Antibody Fv variants against Flammeovirga cytochrome b5

The starting design was an antibody Fv that sat across surface loops of cytochrome b5 from Flammeovirga, using both its chains. Every structure and outcome described here was computed, and none was measured.

Target sequence: MEKITRSQLSLRNGQDKEEIWVAFEGKVYDMSNSRLWKNGKHYEHWAGQDLTPEMKDAPHTAFVFDKFDPIGELVD

Starting design: VH: EVQLVESGGGLVKPGGSLRLSCAASGFTFSSYWMSWVRQTPEKRLEWVATIRQLGKTKYFPDSVQGRFTISRDNAKNSLYLQMNSLRAEDTAVYYCARDGDYTSPEDTDSWGQGTTVTVSS VL: DIVMTQTPLSLSVTPGQPASISCKSSQSLLDQEGANILNWYLQKPGQSPQLLIYLASKRASGVPDRFSGSGSGTDFTLKISRVEAEDVGVYYCLQDLKVPYTFGGGTKVEIK

Predicted complex (target, then binder):
Amino acid sequence: MEKITRSQLSLRNGQDKEEIWVAFEGKVYDMSNSRLWKNGKHYEHWAGQDLTPEMKDAPHTAFVFDKFDPIGELVD
Amino acid sequence: EVQLVESGGGLVKPGGSLRLSCAASGFTFSSYWMSWVRQTPEKRLEWVATIRQLGKTKYFPDSVQGRFTISRDNAKNSLYLQMNSLRAEDTAVYYCARDGDYTSPEDTDSWGQGTTVTVSS
Amino acid sequence: DIVMTQTPLSLSVTPGQPASISCKSSQSLLDQEGANILNWYLQKPGQSPQLLIYLASKRASGVPDRFSGSGSGTDFTLKISRVEAEDVGVYYCLQDLKVPYTFGGGTKVEIK
Repeated sequence: MEKITRSQLSLRNGQDKEEIWVAFEGKVYDMSNSRLWKNGKHYEHWAGQDLTPEMKDAPHTAFVFDKFDPIGELVD
Repeated sequence: EVQLVESGGGLVKPGGSLRLSCAASGFTFSSYWMSWVRQTPEKRLEWVATIRQLGKTKYFPDSVQGRFTISRDNAKNSLYLQMNSLRAEDTAVYYCARDGDYTSPEDTDSWGQGTTVTVSS
Repeated sequence: DIVMTQTPLSLSVTPGQPASISCKSSQSLLDQEGANILNWYLQKPGQSPQLLIYLASKRASGVPDRFSGSGSGTDFTLKISRVEAEDVGVYYCLQDLKVPYTFGGGTKVEIK
């Protein structure tokens, strides 16, 4: 599985680069085809980040990534 | 407030070309996907093209693929539609649209007033 | 391509009475998060289309609460609890889930 640094992730926010990547629980996901992540934003959350703390407690996110295959592992 | 103003419509013969422009203001243009949607004389709405923030990813239906090109100039807050090999069925009012954010009620879709393209012998 | 079928084609309503418009899709409009990617638009006479409802049931900013959307999967409904004169126009549904994005054929609402 590809290793993805926080620097690589931070550019893939749908604004600096057109890719829309999100990290959750150590894995990185490509959300570019999700209509709910259009423009790099999902409710109050911005793509290009590790959103583990923010999304564990959000009522709409419990299963957001269950249907996606990760594209890599988040490393530092 | 969001404003979208289309221009460049007109009468053209089949096989001809036109370039439509859309001037945007009242929002951060470079942060949004932009689309063209057309309305036929029969009042059907048809999606024509979408372009992402940096102009690198573009989407088209089969009906215009290869004939139309979408582009944007973020420094000029402008969206363009280059239409080549025009056909009678391309006759429509062409709308410029800012694509909305589905997770923010304040960032709804916004449409311009449209520009009319007539393709006729 | 996802075919969007609207019924009825036209609707004549006494002011103050309810109205209901159906939109059916040839494929499910549920995304990976279980959201229905279905919008409703109103085009008033002489105007461009304006968004009324997104995600099947959420009202866009500034849209009166007499408008409501419901449905899931392939069957969707737009309801107007009390039709007013300003609600006259053509209503369209749109699926924005899969390219090519496709509109319904429209439903004309008139006051009788």

Binder residues carry H: (heavy) or L: (light), and target residues have no prefix. Numbering is sequential along each chain rather than by an antibody scheme.

CDR-H2 lay along the target loop from G14 to E18. On a second loop, H:W33, H:D99 and L:D96 surrounded K38, while CDR-H3 and the light chain shared R35, L36 and H42. CDR-H3 also reached Y43, and CDR-L1 extended to V64 and F68.

The first variant, L:D96R, reversed the charge of a CDR-L3 aspartate that formed a salt bridge with K38. It ranked worse than the starting design. No reliable pose emerged, but an arginine there would probably repel the lysine.

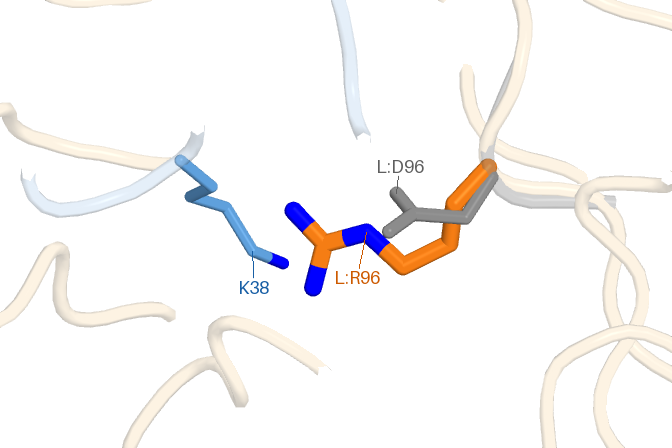
L:D96R near K38, laid onto the earlier design's pose, with the old side chain gray, the new one orange and target residues blue. These views use one predicted model apiece and draw its polar contacts as dashes; some don't hold up in repeat predictions, and the text doesn't count them.

H:Y32H replaced a CDR-H1 tyrosine that only grazed N39. The change was predicted to be tolerated, without gain, and was not kept. Histidine stayed just as peripheral.

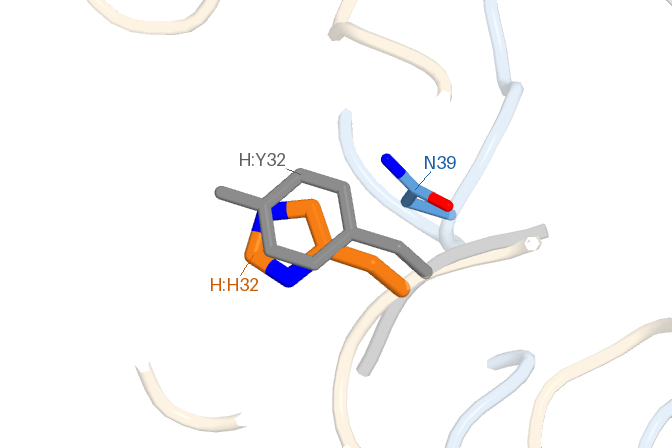
H:Y32H beside N39.

In CDR-H2, H:L54H changed a leucine that rested against K17 and E18 and bonded to E18 through its backbone. The variant ranked about the same, so leucine stayed. Histidine preserved those contacts and added hydrogen bonds to the Q15 and D16 backbone, which may only have repaid the cost of shedding water.

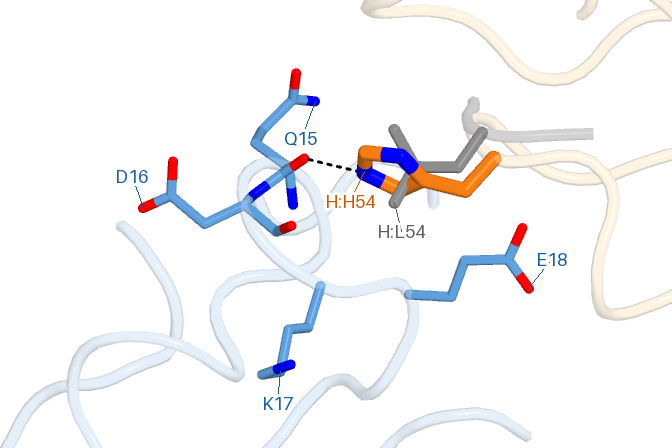
H:L54H with Q15, D16, K17 and E18.

H:W33D and H:D99Y altered the surroundings of K38. The CDR-H1 tryptophan had lain against it and made a backbone hydrogen bond to N39, while the CDR-H3 aspartate had paired with its charge. Together the changes were predicted to be severely damaging. The Fv could not be placed with confidence, plausibly because K38 lost both aromatic cover and a countercharge.

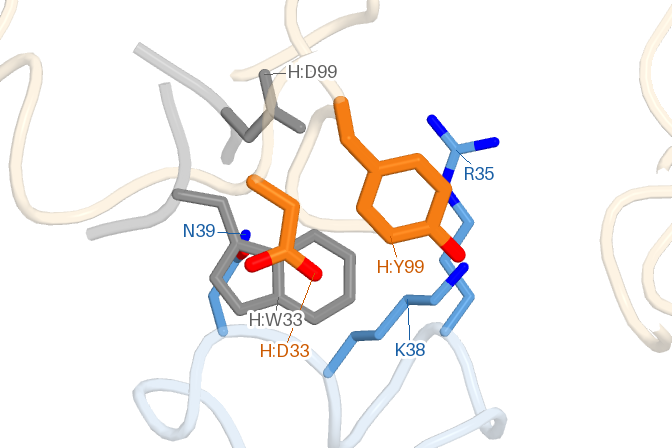
H:W33D and H:D99Y with R35, K38 and N39.

H:Q53D and H:K56N both fell in CDR-H2, where glutamine hydrogen-bonded to N39 and the G14 backbone, and lysine met E18 through packing and a backbone bond. The pair was expected to reduce affinity. No dependable pose was found, though making the loop more negative beside the acidic E18 was a possible cause.

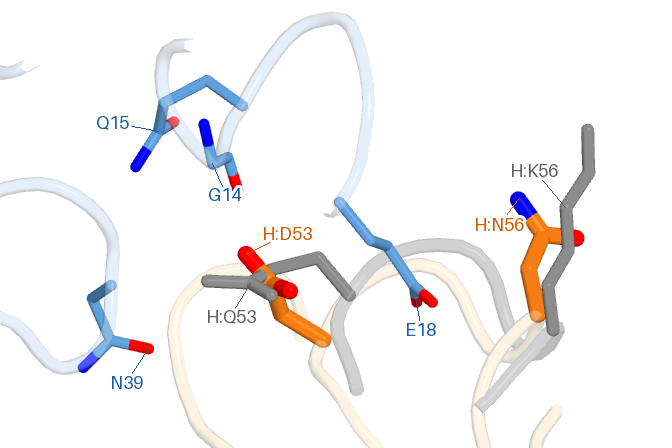
H:Q53D and H:K56N with G14, Q15, E18 and N39.

H:Q53N alone shortened that same glutamine between G14 and N39. It ranked better and became the best design so far. Asparagine kept the G14 bond and gave up N39, while H:Y102 gained contact with L36. The shorter neutral amide may have let the loops settle more comfortably.

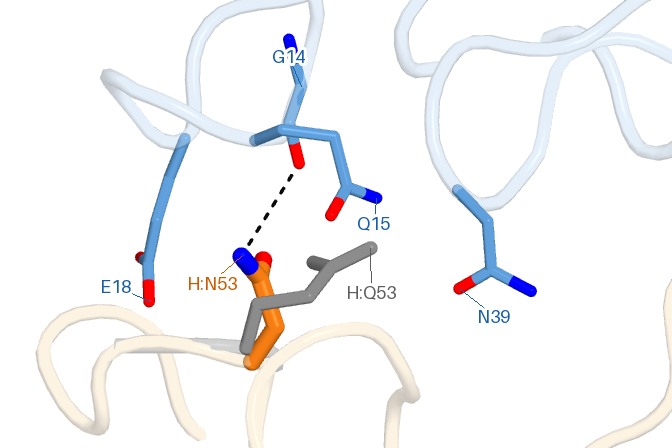
H:Q53N with G14, Q15, E18 and N39.

On that background, H:L54A trimmed the leucine against K17 and E18, and L:I37T replaced a CDR-L1 isoleucine against R35. This variant ranked far worse and gave no trustworthy pose. Loss of nonpolar bulk against these long charged side chains was a likely reason, although neither change was tested alone.

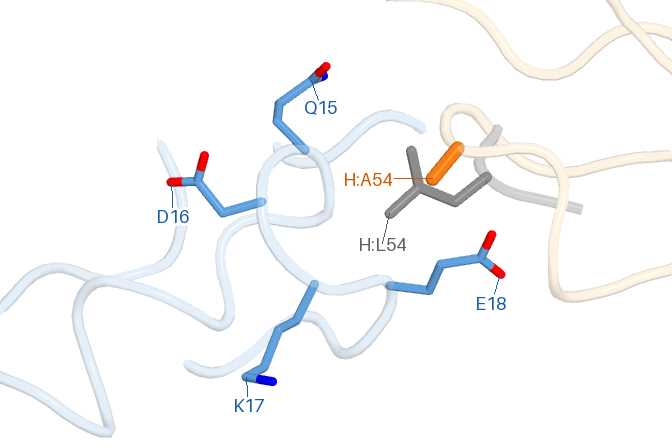
H:L54A with Q15, D16, K17 and E18.

H:Y32K, at the fringe near N39, came with L:Y101R, which replaced a CDR-L3 tyrosine that leaned on R35 and hydrogen-bonded to it. The combination was predicted to be advantageous, and both changes were carried forward. H:K32 still only brushed N39, L:R101 put a positive charge near K38, and hydrogen bonds from H:S31 to Q15 and H:G100 to K38 were lost. These contacts did not explain the gain.

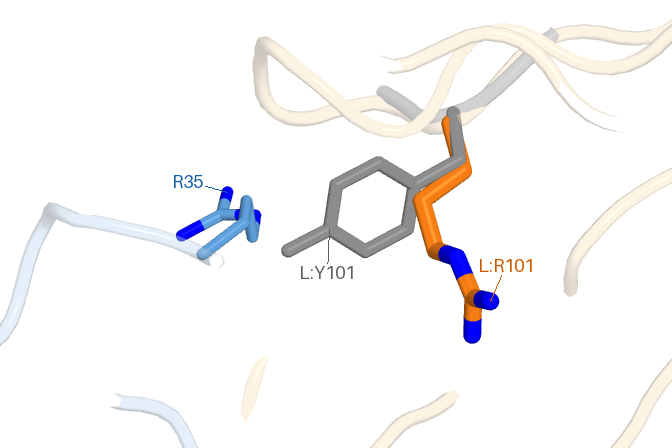
L:Y101R beside R35.

Next came H:S104Q in CDR-H3 and L:K98Q in CDR-L3. Serine had scarcely reached K41 and Y43, and lysine had only skimmed R35. Expected to enhance affinity, this variant became the best design so far. H:Q104 lay against K41 and hydrogen-bonded to the Y43 backbone, while L:Q98 remained marginal. Either the longer reach or the removal of positive charge near R35 could have helped.

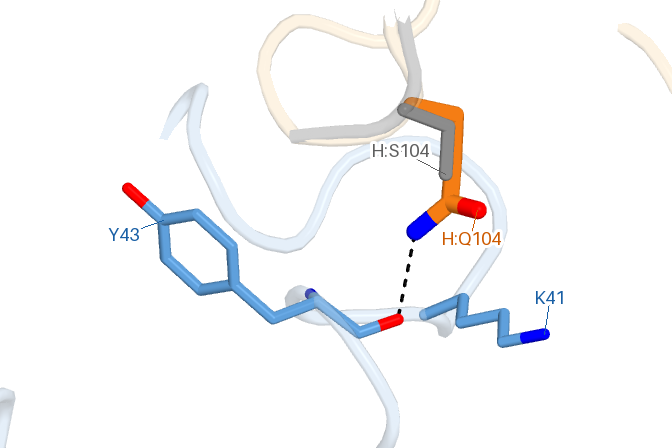
H:S104Q with K41 and Y43.

H:D101F replaced a CDR-H3 aspartate at the edge of K38, N39 and K41. Alongside it, L:E33D shortened a CDR-L1 glutamate that contacted L36, H42 and V64 and hydrogen-bonded to H42. The result ranked far worse. Phenylalanine settled against N39 and K41, L:D33 traded H42 for a bond to S34, and L:D96 lost a salt bridge that it had by then formed with R35. The added packing apparently could not replace those polar contacts.

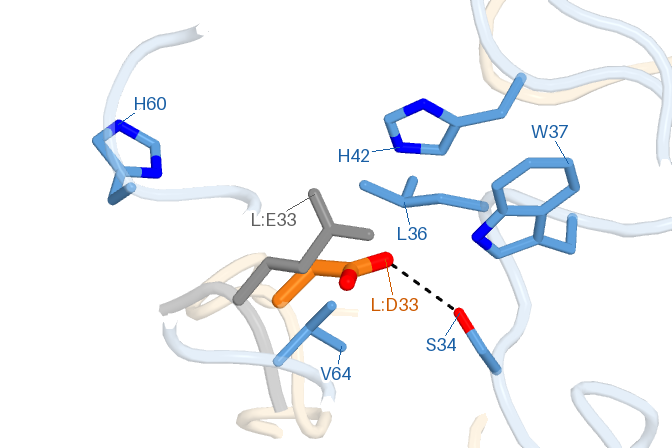
L:E33D with S34, L36, H42 and V64.

H:Q104S reverted the glutamine at K41 and Y43, while L:Q32P changed a CDR-L1 residue resting on K67 and F68. This ranked worse than the best design so far. Proline kept its neighbours and added a backbone bond to K67, but serine made no lasting contact and H:Y102 left L36. A looser CDR-H3 seemed the likelier cause.

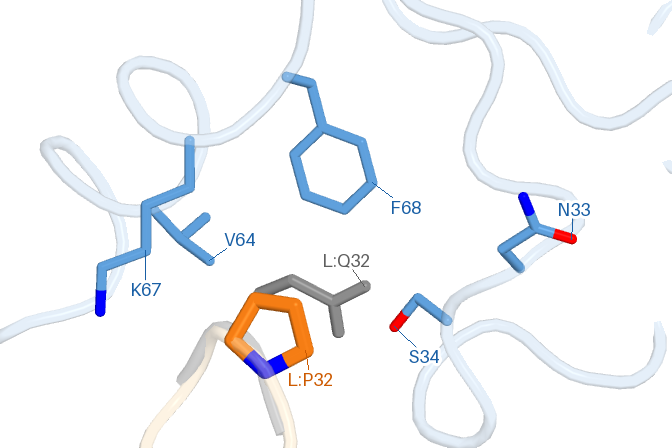
L:Q32P with V64, K67 and F68.

The same reversion, H:Q104S, was then paired with H:R52N, at a CDR-H2 arginine that lay against E18 and bonded to its backbone. Affinity was expected to fall sharply. Asparagine hardly reached E18, serine again had no steady partner, and the Fv took a different pose, perhaps because separate anchors had weakened at once.

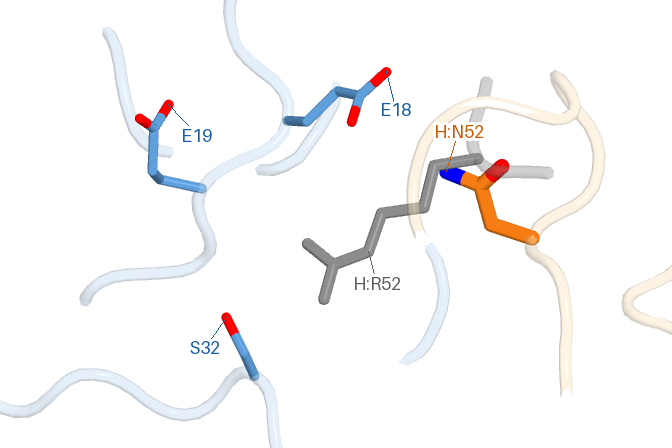
H:R52N with E18, E19 and S32.

L:I37M changed the isoleucine against R35, and L:D96I replaced the aspartate that formed salt bridges with R35 and K38 and a backbone bond to R35. The variant was predicted to be highly damaging. Its pose was too uncertain to interpret, but isoleucine could not have balanced either positive charge.

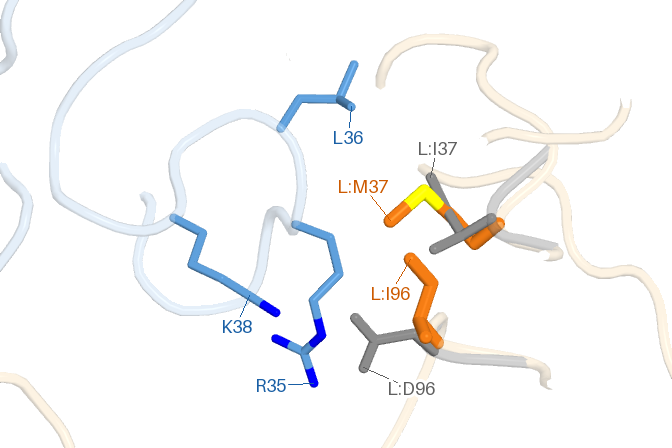
L:I37M and L:D96I laid onto the earlier design's pose, with R35, L36 and K38.

H:Q104N shortened the side chain at K41 and Y43, and L:D96N neutralized the acid at R35 and K38. These changes ranked far worse. H:N104 had no stable contact, and L:N96 retained only the backbone bond to R35. New backbone bonds appeared elsewhere, although H:W33 lost its bond to N39. Similar shape was seemingly no substitute for reach or charge.

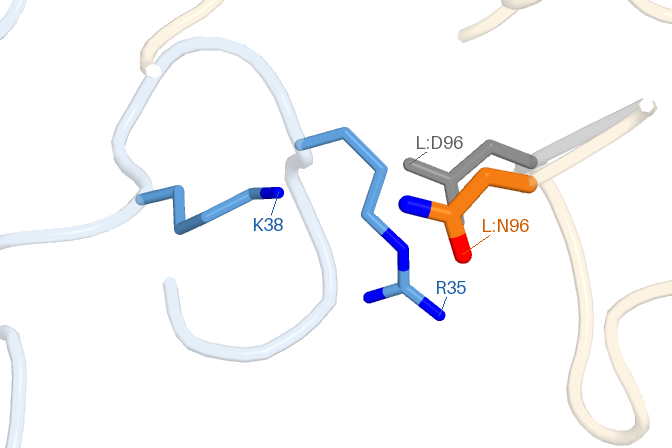
L:D96N with R35 and K38.

Within CDR-H3, H:D101Y replaced the peripheral aspartate, and H:T103I replaced a threonine that nestled among L36, H42 and Y43 and hydrogen-bonded to the K41 and Y43 backbone. A large reduction in affinity was predicted. Tyrosine covered K38 and N39, and isoleucine still touched L36 and Y43, but the threonine's bonds and H42 contact vanished. The missing hydroxyl, the lost negative charge or both could have been responsible.

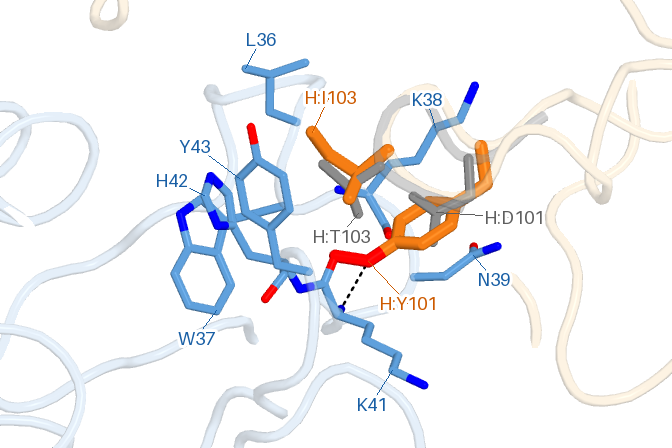
H:T103I and H:D101Y with L36, K38, N39, K41, H42 and Y43.

H:K32Y restored the tyrosine near N39, while H:T103G removed the side chain among L36, H42 and Y43. The variant ranked far worse despite new contacts elsewhere. Tyrosine remained marginal and glycine only grazed Y43, which pointed to the missing threonine without isolating it.

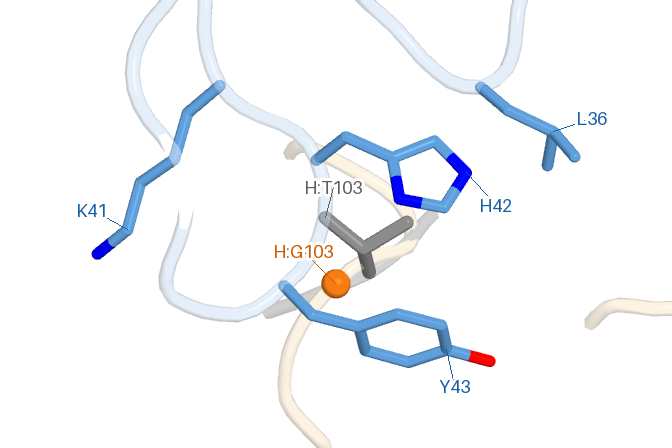
H:T103G with L36, K41, H42 and Y43.

H:T103F put a ring in that same site, and H:D99S replaced an aspartate paired with K38. Together they were expected to reduce affinity greatly. Phenylalanine touched L36, H42 and Y43 without the threonine's hydrogen bonds, and serine touched K38 without a salt bridge. This suggested that contact alone was insufficient.

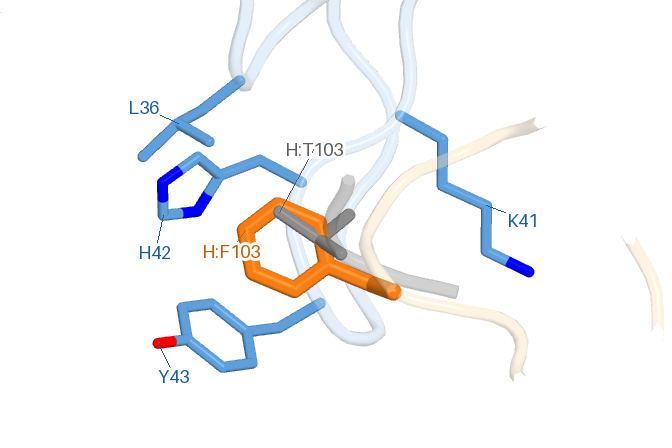
H:T103F with L36, K41, H42 and Y43.

L:L55P replaced a CDR-L2 leucine against L36, and L:D96E lengthened the acid at R35 and K38. The pair was predicted to be damaging. Proline lost touch with L36, and glutamate kept the backbone bond to R35 but neither salt bridge. The placement of the charge therefore appeared to matter, though the lost leucine may also have contributed.

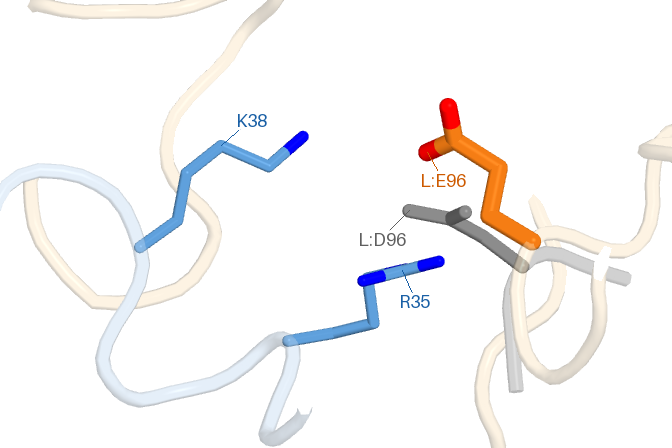
L:D96E with R35 and K38.

The best design overall carried H:Y32K, H:Q53N, H:S104Q, L:K98Q and L:Y101R. It ranked far better than the start, and its interface was predicted with moderate confidence.

Final design: VH: EVQLVESGGGLVKPGGSLRLSCAASGFTFSSKWMSWVRQTPEKRLEWVATIRNLGKTKYFPDSVQGRFTISRDNAKNSLYLQMNSLRAEDTAVYYCARDGDYTQPEDTDSWGQGTTVTVSS VL: DIVMTQTPLSLSVTPGQPASISCKSSQSLLDQEGANILNWYLQKPGQSPQLLIYLASKRASGVPDRFSGSGSGTDFTLKISRVEAEDVGVYYCLQDLQVPRTFGGGTKVEIK

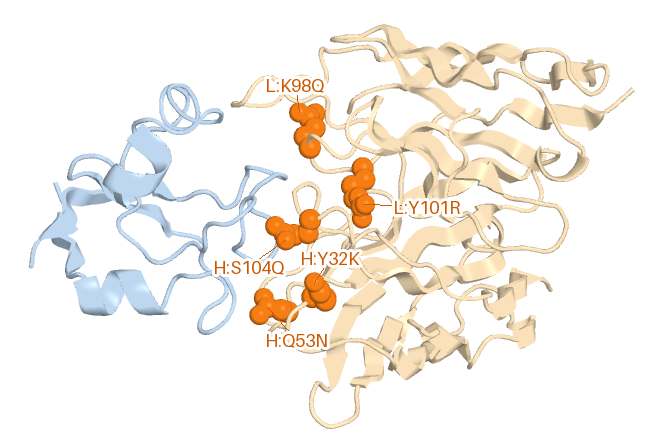
The whole final complex, with the target pale blue, the binder pale orange and side chains that differ from the start as orange spheres.

The predictions favored a binder that met R35 and K38 with short acids at L:D96 and H:D99, supported by nonpolar surfaces from H:W33 on K38, L:I37 on R35 and L:L55 on L36. Along K41, H42 and Y43, they favored polar side chains of particular lengths: a small branched hydroxyl at H:T103, a long amide at H:Q104 and a long acid at L:E33. On the loop from G14 to E18, they preferred a short neutral amide at H:N53, the reach of H:R52, and a side chain at H:54 as substantial as leucine or histidine. Most of these preferences were inferred from paired changes.

The fringe position H:32 accepted varied side chains. Elsewhere, the predictions argued against reversing, neutralizing or lengthening L:D96, shortening H:Q104 or L:E33, and trading the hydrogen bonds of H:T103 for hydrophobic bulk.